How can a binder grip a mostly helical surface where small alanines and greasy leucine and methionine side chains lie among polar and acidic groups? That is the chemical problem posed by this site on an HPr family phosphocarrier protein from Collinsella. The binder is a nanobody, with three variable loops (CDR1 to CDR3) on a framework.

Target sequence: MIEFSHVISDAEGLHARPVALVASAVHPWESSVTVTCRGASTSARDLMGLMGLCARRGDELAVRVEGPDEEACAAALREVFTF

Starting nanobody: EVQLVESGGGLVQPGGSLRLSCAASGRTVSTRDVAWFRQAPGQEREFVAGIEPERDPTLYADSVRGRFTNSRDNSKNTLYLQMNSLRAEDTAVYYCAAVERYYDPETNSYEYEFYWGQGTLVTVSS

Co-folded model of the target and the binder:
Amino acid sequence: MIEFSHVISDAEGLHARPVALVASAVHPWESSVTVTCRGASTSARDLMGLMGLCARRGDELAVRVEGPDEEACAAALREVFTF
Amino acid sequence: EVQLVESGGGLVQPGGSLRLSCAASGRTVSTRDVAWFRQAPGQEREFVAGIEPERDPTLYADSVRGRFTNSRDNSKNTLYLQMNSLRAEDTAVYYCAAVERYYDPETNSYEYEFYWGQGTLVTVSS
């Protein structure tokens, strides 16, 4: 199990573009990826769930990666969480 | 190609109600993820509500949960947003959006593309 966090700096927060980037990045992996913001959690594979977190600039996203390919998956995801 | 046209915006008093419509081309509302977004003056566009093709409307931004109802009429290829108990902070241009998903065999991944309408203005003011 690998966890990392990201504080959003993008003025638009977790809007449609970073949501699409995150959902695309998790697609090829087998690991479970859970994103949590302010106590609400969703799968990173759930594009509508990510948008429904309504995360804004300054919010902290906790990312939990768990599975047989979790190390490679988490490394790939860290590169996408730059918003 | 996806074309979306919002309508139903206007001036309404706080506590009032408004129903927005999004007319879509083809079979967009029955076959794609569709959602409402809004953009207040000086603010960024934010998610309001979303609907998936096979599921009932279940996803709302916290700020509108319990006040707004997102629904669809597949026979008219139209998405609706019923807005009740309106507040001044709901003042914004409301956009309808559709999401296309494309498989890219070069990267073995999916790409997502958002299509936007032109927007309809909602003003909540006494």

Numbering is sequential along each chain, not by an antibody scheme. All structures and binding effects here are model predictions, and experiments might show something different.

Initially, the nanobody's CDR1, CDR2 and framework meet the target around Met48 and Met51, while CDR3 reaches across Ala16 to His27, and to Leu47. Each step is compared with the working design, the best so far. Substitutions are always in the binder.

## Step 1: Position 101

Q: What does p.Arg101Glu do in CDR3?

A: Predicted binding is improved. Arg101 has no consistent contact with the target, whereas Glu101 grazes target His27. An acid may suit that histidine better than a base does, though so faint a contact is thin evidence. Glu101 joins the working design.

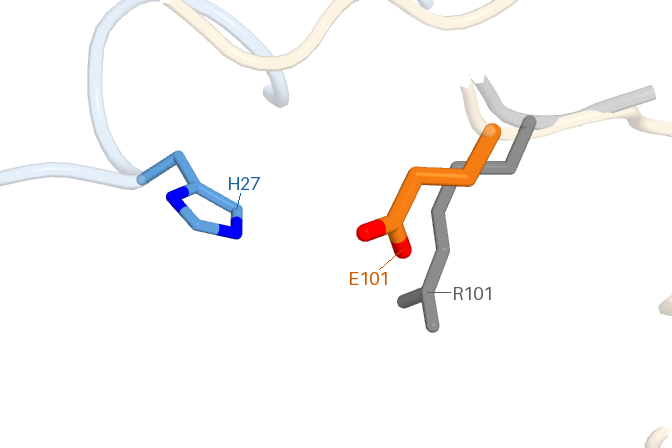
Close-up of p.Arg101Glu with target His27, showing the old side chain in gray, the new in orange and target residues in blue. These views use one predicted model apiece and draw its polar contacts as dashes; the discussion ignores those that don't recur across predictions.

## Step 2: Position 99

Q: How does p.Val99Ser, in CDR3, fare?

A: It is predicted to be very damaging and is dropped. Val99 lightly touches target Leu47 and Met48; with serine, the nanobody has no reliable modelled placement. A hydroxyl is probably a poor replacement for nonpolar bulk beside these greasy residues.

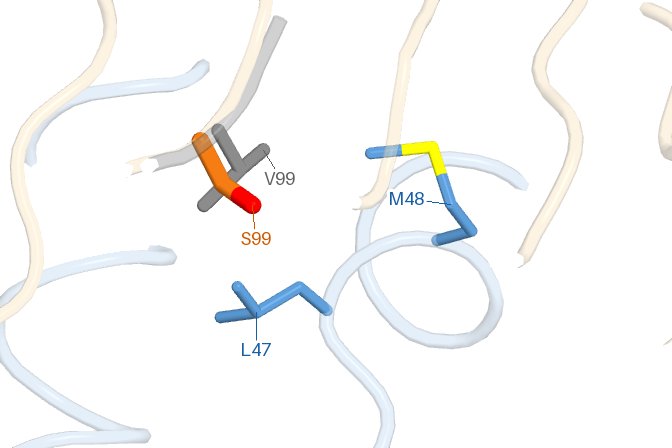
p.Val99Ser with target Leu47 and Met48.

## Step 3: Positions 112 and 114

Q: What follows from p.Tyr112Arg/p.Phe114Pro in CDR3?

A: The variant is predicted to bind far worse and is discarded. Tyr112 normally lies against target Ala20, Ala23, Ser24 and Leu47, and Phe114 against Ala16 and Leu47. Without them, no dependable complex emerges. Arginine brings charge to a largely nonpolar patch and proline constrains the backbone, so either could be responsible.

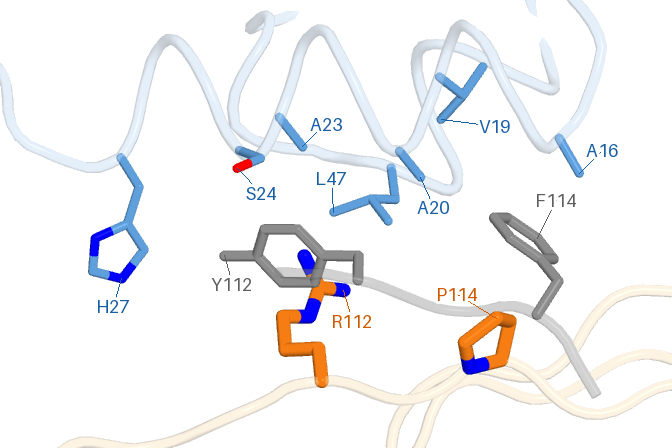
p.Tyr112Arg/p.Phe114Pro overlaid on the earlier pose, with target residues including Ala16, Ala20, Ser24 and Leu47.

## Step 4: Position 34

Q: What is the effect of p.Val34Tyr in CDR1?

A: The predicted effect is negative, so valine stays. Both residues only brush target Met48, leaving the contacts uninformative. The larger ring may crowd the nanobody's own structure.

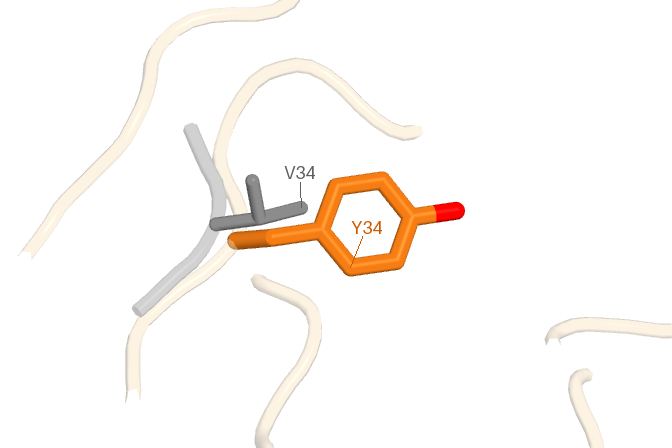
p.Val34Tyr, with no target residue near enough to draw.

## Step 5: Positions 51 and 112

Q: How does p.Ile51Met/p.Tyr112Asp, in CDR2 and CDR3, compare?

A: Predicted binding is greatly reduced, and neither change is kept. Binder Ile51 only grazes target Met48, while Tyr112 covers the patch around Ala20 and Leu47. The variant's position on the target is uncertain. Swapping that ring for a short, charged side chain is the likelier cause, although the methionine may contribute.

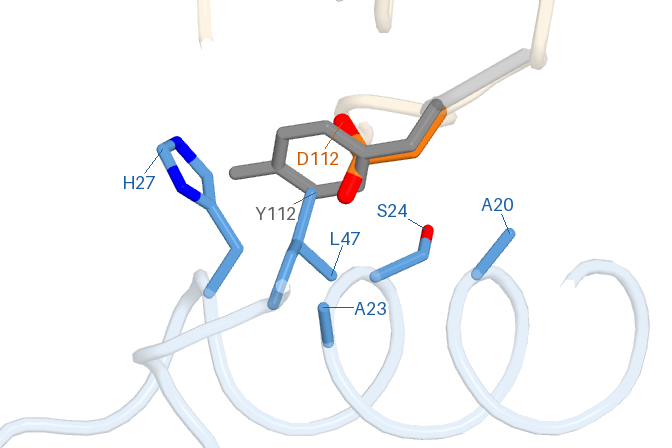
p.Tyr112Asp with target Ala20, Ala23, Ser24, His27 and Leu47.

## Step 6: Positions 111 and 114

Q: What happens with p.Glu111Ala/p.Phe114Tyr in CDR3?

A: The predicted effect is strongly negative, and the pair is rejected. Glu111 originally skims target Ser24 and Phe114 rests against Ala16 and Leu47, but the variant cannot be placed reliably. Tyrosine's extra hydroxyl may fit poorly among nonpolar neighbors; losing the glutamate could also matter.

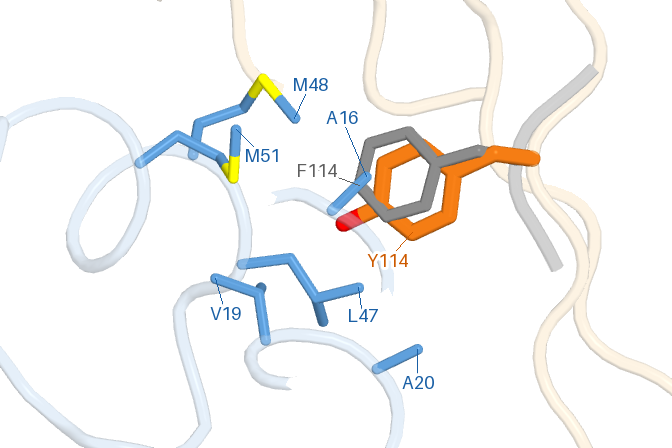
p.Phe114Tyr overlaid on the earlier pose, with target residues including Ala16, Leu47, Met48 and Met51.

## Step 7: Positions 51 and 110

Q: What does p.Ile51Leu/p.Tyr110Asp do in CDR2 and CDR3?

A: This pair is predicted to be highly damaging and is set aside. Ile51 has just a glancing contact with target Met48, while Tyr110 leans on His27 and hydrogen-bonds to Ser24 through its backbone. No trustworthy binding arrangement remains. Aspartate may cover His27 poorly, or leucine may disturb CDR2.

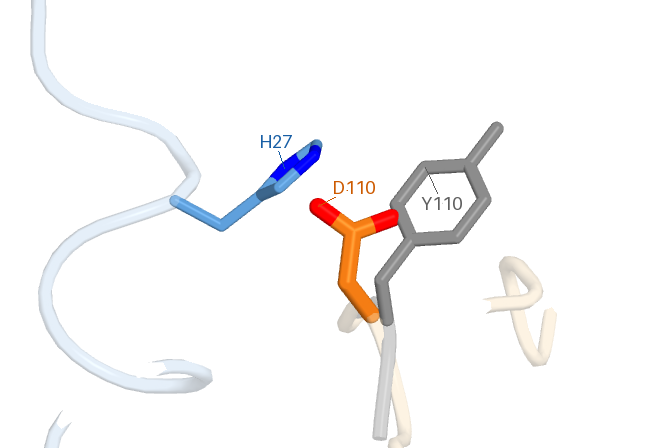
p.Tyr110Asp with target His27.

## Step 8: Positions 52 and 112

Q: How does p.Glu52His/p.Tyr112Ile, in CDR2 and CDR3, fare?

A: The variant is predicted to bind worse and is not adopted. Glu52 touches target Met48 but sits near the like charge of Asp46; histidine removes that mismatch without making any lasting contact. Ile112 keeps target Ala20, Ala23 and Leu47 but loses Ser24. The lost packing at either position may outweigh any relief of repulsion.

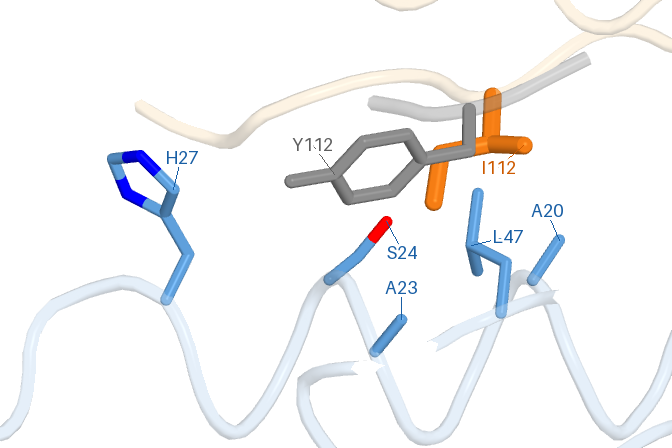
p.Tyr112Ile with target Ala20, Ala23, Ser24, His27 and Leu47.

## Step 9: Positions 111 and 112

Q: What comes of p.Glu111Tyr/p.Tyr112Leu in CDR3?

A: Predicted binding is sharply reduced, so the working design stands. The modelled complex becomes unreliable, leaving no clear counterpart to Glu111's light touch on target Ser24 or Tyr112's broad contact. Leucine is nonpolar but may lack the ring's reach, and a tyrosine one position earlier evidently does not compensate.

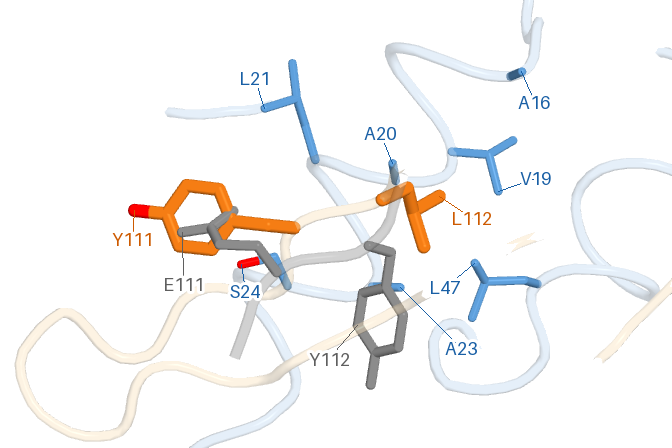
p.Glu111Tyr/p.Tyr112Leu overlaid on the earlier pose, with target residues including Ala20, Ala23, Ser24 and Leu47.

## Step 10: Positions 51 and 114

Q: What is the effect of p.Ile51Tyr/p.Phe114Leu in CDR2 and CDR3?

A: The predicted effect is severely negative, and both are dropped. Ile51 is marginal to target Met48, whereas Phe114 sits against Ala16 and Leu47. The variant finds no convincing placement. Leucine may underfill the ring's space, tyrosine may crowd CDR2, or both.

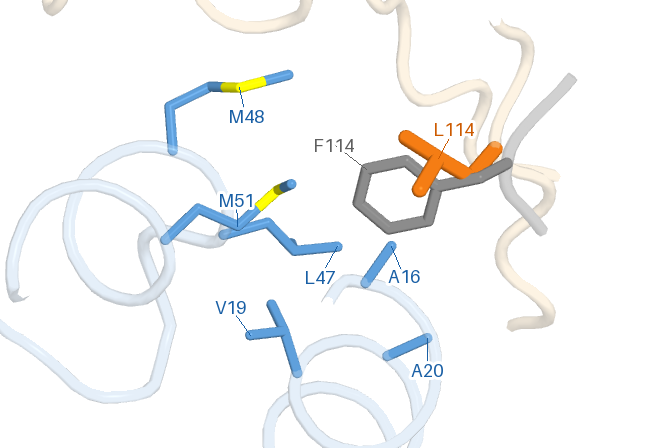
p.Phe114Leu with target residues including Ala16, Leu47, Met48 and Met51.

## Step 11: Position 114

Q: What does p.Phe114Ile do by itself in CDR3?

A: It is predicted to bind much worse, so phenylalanine remains. Replacing the ring that meets target Ala16 and Leu47 is enough to leave the complex ill-defined. Because isoleucine is also hydrophobic, this position probably depends on phenylalanine's size and flat shape.

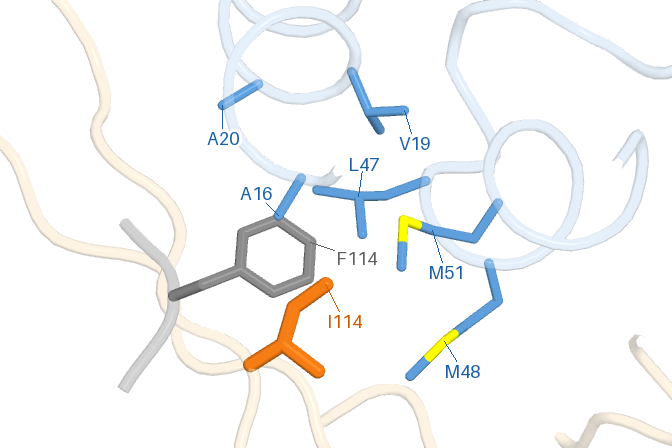
p.Phe114Ile with target residues including Ala16, Leu47, Met48 and Met51.

## Step 12: Positions 59 and 114

Q: How does p.Leu59His/p.Phe114Ser, in CDR2 and CDR3, compare?

A: The combination is predicted to be very damaging and is rejected. Leu59 ordinarily presses against target Met48, and Phe114 against Ala16 and Leu47. With both made polar, there is no dependable pose. Step 11 suggests that losing the ring could suffice, so histidine's share is unknown.

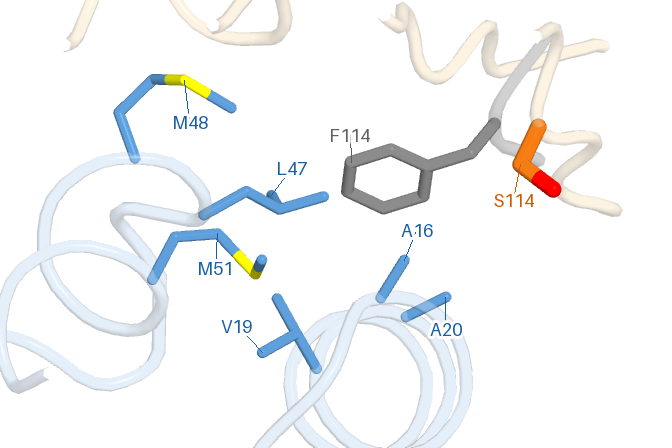
p.Phe114Ser overlaid on the earlier pose, with target residues including Ala16, Leu47, Met48 and Met51.

## Step 13: Positions 52 and 110

Q: What follows from p.Glu52Arg/p.Tyr110Val in CDR2 and CDR3?

A: The pair is predicted to be advantageous, and both enter the working design. Where Glu52 faced a like charge, Arg52 forms a salt bridge with target Asp46 and still touches Met48. Val110 preserves tyrosine's His27 contact and backbone hydrogen bond to Ser24, so that ring appears dispensable. Binder Phe114 also gains contact with Met48. Removing the repulsion is a plausible explanation, but neither substitution is tested alone.

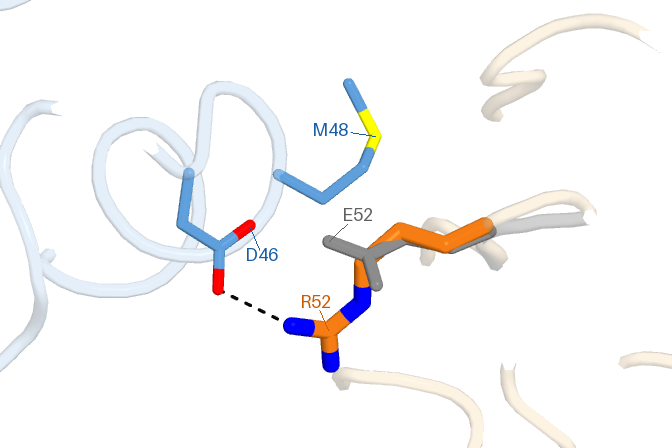
p.Glu52Arg with target Asp46 and Met48.

## Step 14: Positions 104 and 109

Q: What happens with p.Asp104Asn/p.Ser109Arg in CDR3?

A: The variant is predicted to bind better and becomes the working design. Position 104 makes no persistent target contact as either residue. Ser109 makes none either, while Arg109 just reaches target Ser24. These contacts explain little; a more positive charge or an altered loop shape might be involved.

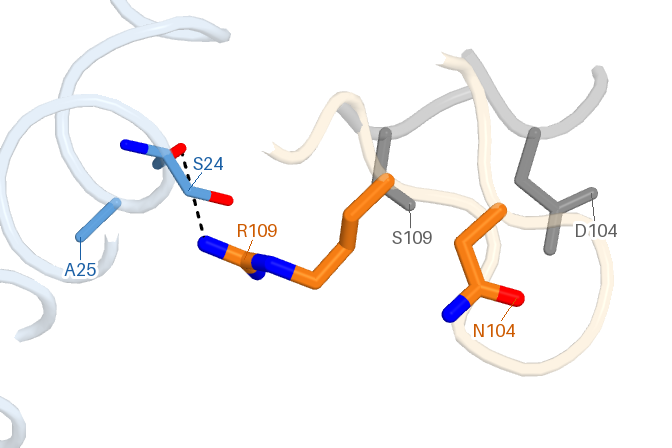
p.Asp104Asn/p.Ser109Arg with target Ser24 and Ala25.

## Step 15: Position 34

Q: How does p.Val34Thr, in CDR1, fare?

A: Predicted binding is essentially unchanged, and Val34 is retained. Threonine brushes target Met48 as valine does, although binder Phe114 loses its contact with Leu47. Together with step 4, this suggests that compact size matters more here than strict hydrophobicity.

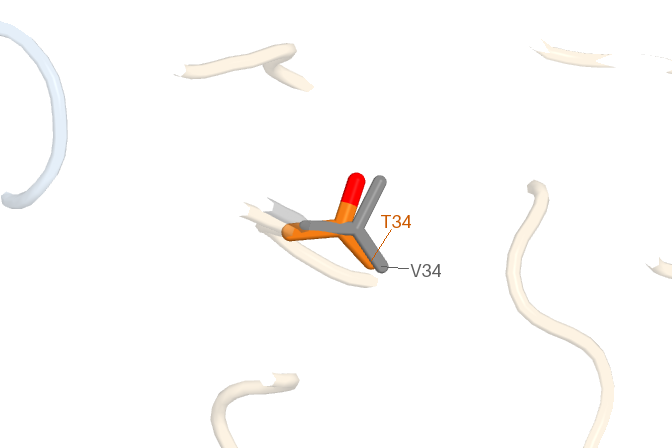
p.Val34Thr, with no target residue close enough to show.

## Step 16: Position 33

Q: What does p.Asp33Tyr do in CDR1?

A: The predicted effect is strongly negative, so aspartate stays. Asp33 touches target Met48, and Tyr33 adds Leu47. Elsewhere, binder Glu44 gains contact with target Ala11, while Phe114 loses Met48. The bulky ring may shift the nanobody out of a better fit: additional contacts need not mean stronger predicted binding.

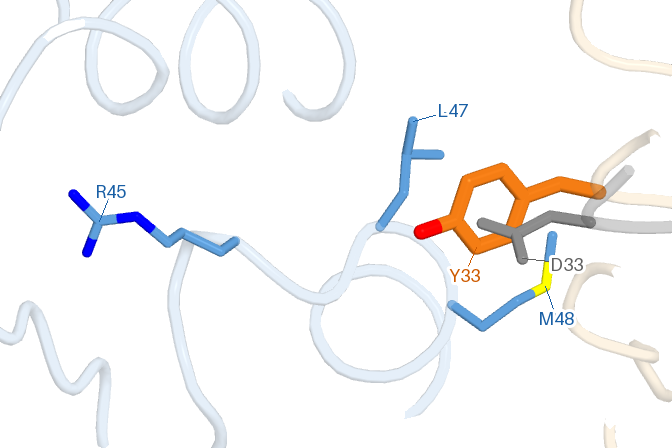
p.Asp33Tyr with target Arg45, Leu47 and Met48.

## Step 17: Position 52

Q: What is the effect of p.Arg52Asn in CDR2?

A: It is predicted to be tolerated, with no clear gain, and Arg52 is kept. Asparagine trades the salt bridge to target Asp46 for a hydrogen bond and gives up the Met48 contact, while binder Leu59 newly meets target Gly49. A neutral partner for Asp46 apparently serves about as well as a positive one.

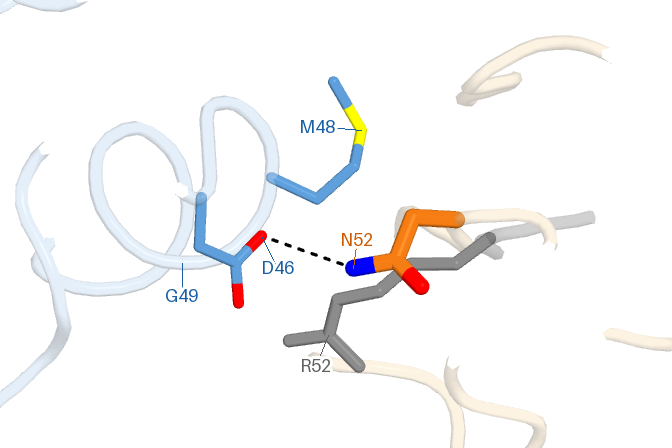
p.Arg52Asn with target Asp46, Met48 and Gly49.

## Step 18: Positions 52 and 112

Q: How does p.Arg52Lys/p.Tyr112Phe, in CDR2 and CDR3, compare?

A: Predicted binding is reduced, and neither is carried forward. Lys52 retains the salt bridge to target Asp46 and the Met48 contact. Phe112 keeps Ala23, Ser24 and Leu47 but exchanges Ala20 for His27, and its backbone bonds to Ser24 while that of Val110 lets go.

Elsewhere, binder Phe47 loses target Gly52, binder Phe37 and Glu111 settle against Ala16 and Ser24 respectively, and binder Asp33 approaches the like charge of Asp46. The interface seems to shift unfavorably, though either substitution could be the cause.

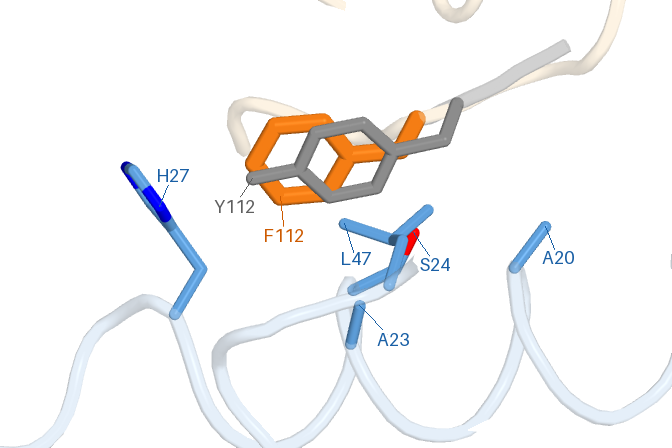
p.Tyr112Phe with target Ala20, Ala23, Ser24, His27 and Leu47.

## What this target wants

The best design overall comes from step 14 and carries p.Glu52Arg/p.Arg101Glu/p.Asp104Asn/p.Ser109Arg/p.Tyr110Val. It is predicted to bind far better than the starting nanobody, with a confidently modelled interface.

Final nanobody: EVQLVESGGGLVQPGGSLRLSCAASGRTVSTRDVAWFRQAPGQEREFVAGIRPERDPTLYADSVRGRFTNSRDNSKNTLYLQMNSLRAEDTAVYYCAAVEEYYNPETNRVEYEFYWGQGTLVTVSS

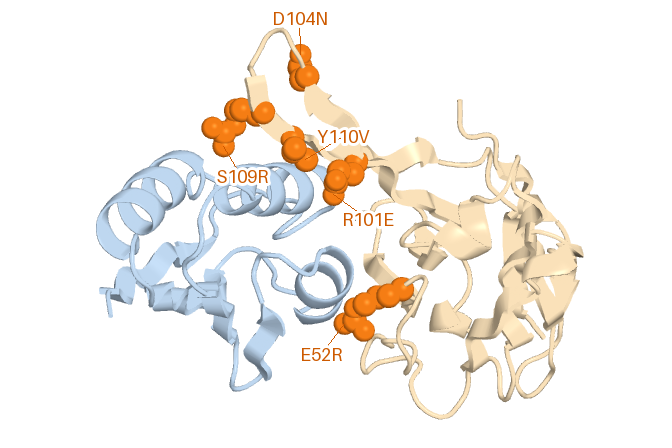
The whole final complex, with the target pale blue, the binder pale orange and side chains that differ from the start as orange spheres.

The predictions favor a nonpolar core built on CDR3: Phe114 against target Ala16, Leu47 and Met48, Tyr112 across Ala20, Ala23, Ser24 and Leu47, and valine at binder position 99. Evidence for Phe114 and Val99 includes single substitutions, whereas Tyr112 is only ever replaced in pairs. Binder Asp33, Ala35 and Leu59 surround target Met48, and framework Phe37 and Phe47 cover target Met51, although Ala35 and these framework rings go untested.

Around that core, the predictions favor arginine or asparagine at binder position 52 to partner target Asp46, and a compact valine or threonine at 34. Valine suffices at 110, touching target His27 while its backbone bonds to Ser24. Glu101 and the Asn104/Arg109 pair are also favored, for less clear reasons.

They argue against replacing the rings at binder positions 112 and 114, putting serine at 99 or introducing a bulky ring at 33 or 34, and probably against leaving an acid facing target Asp46.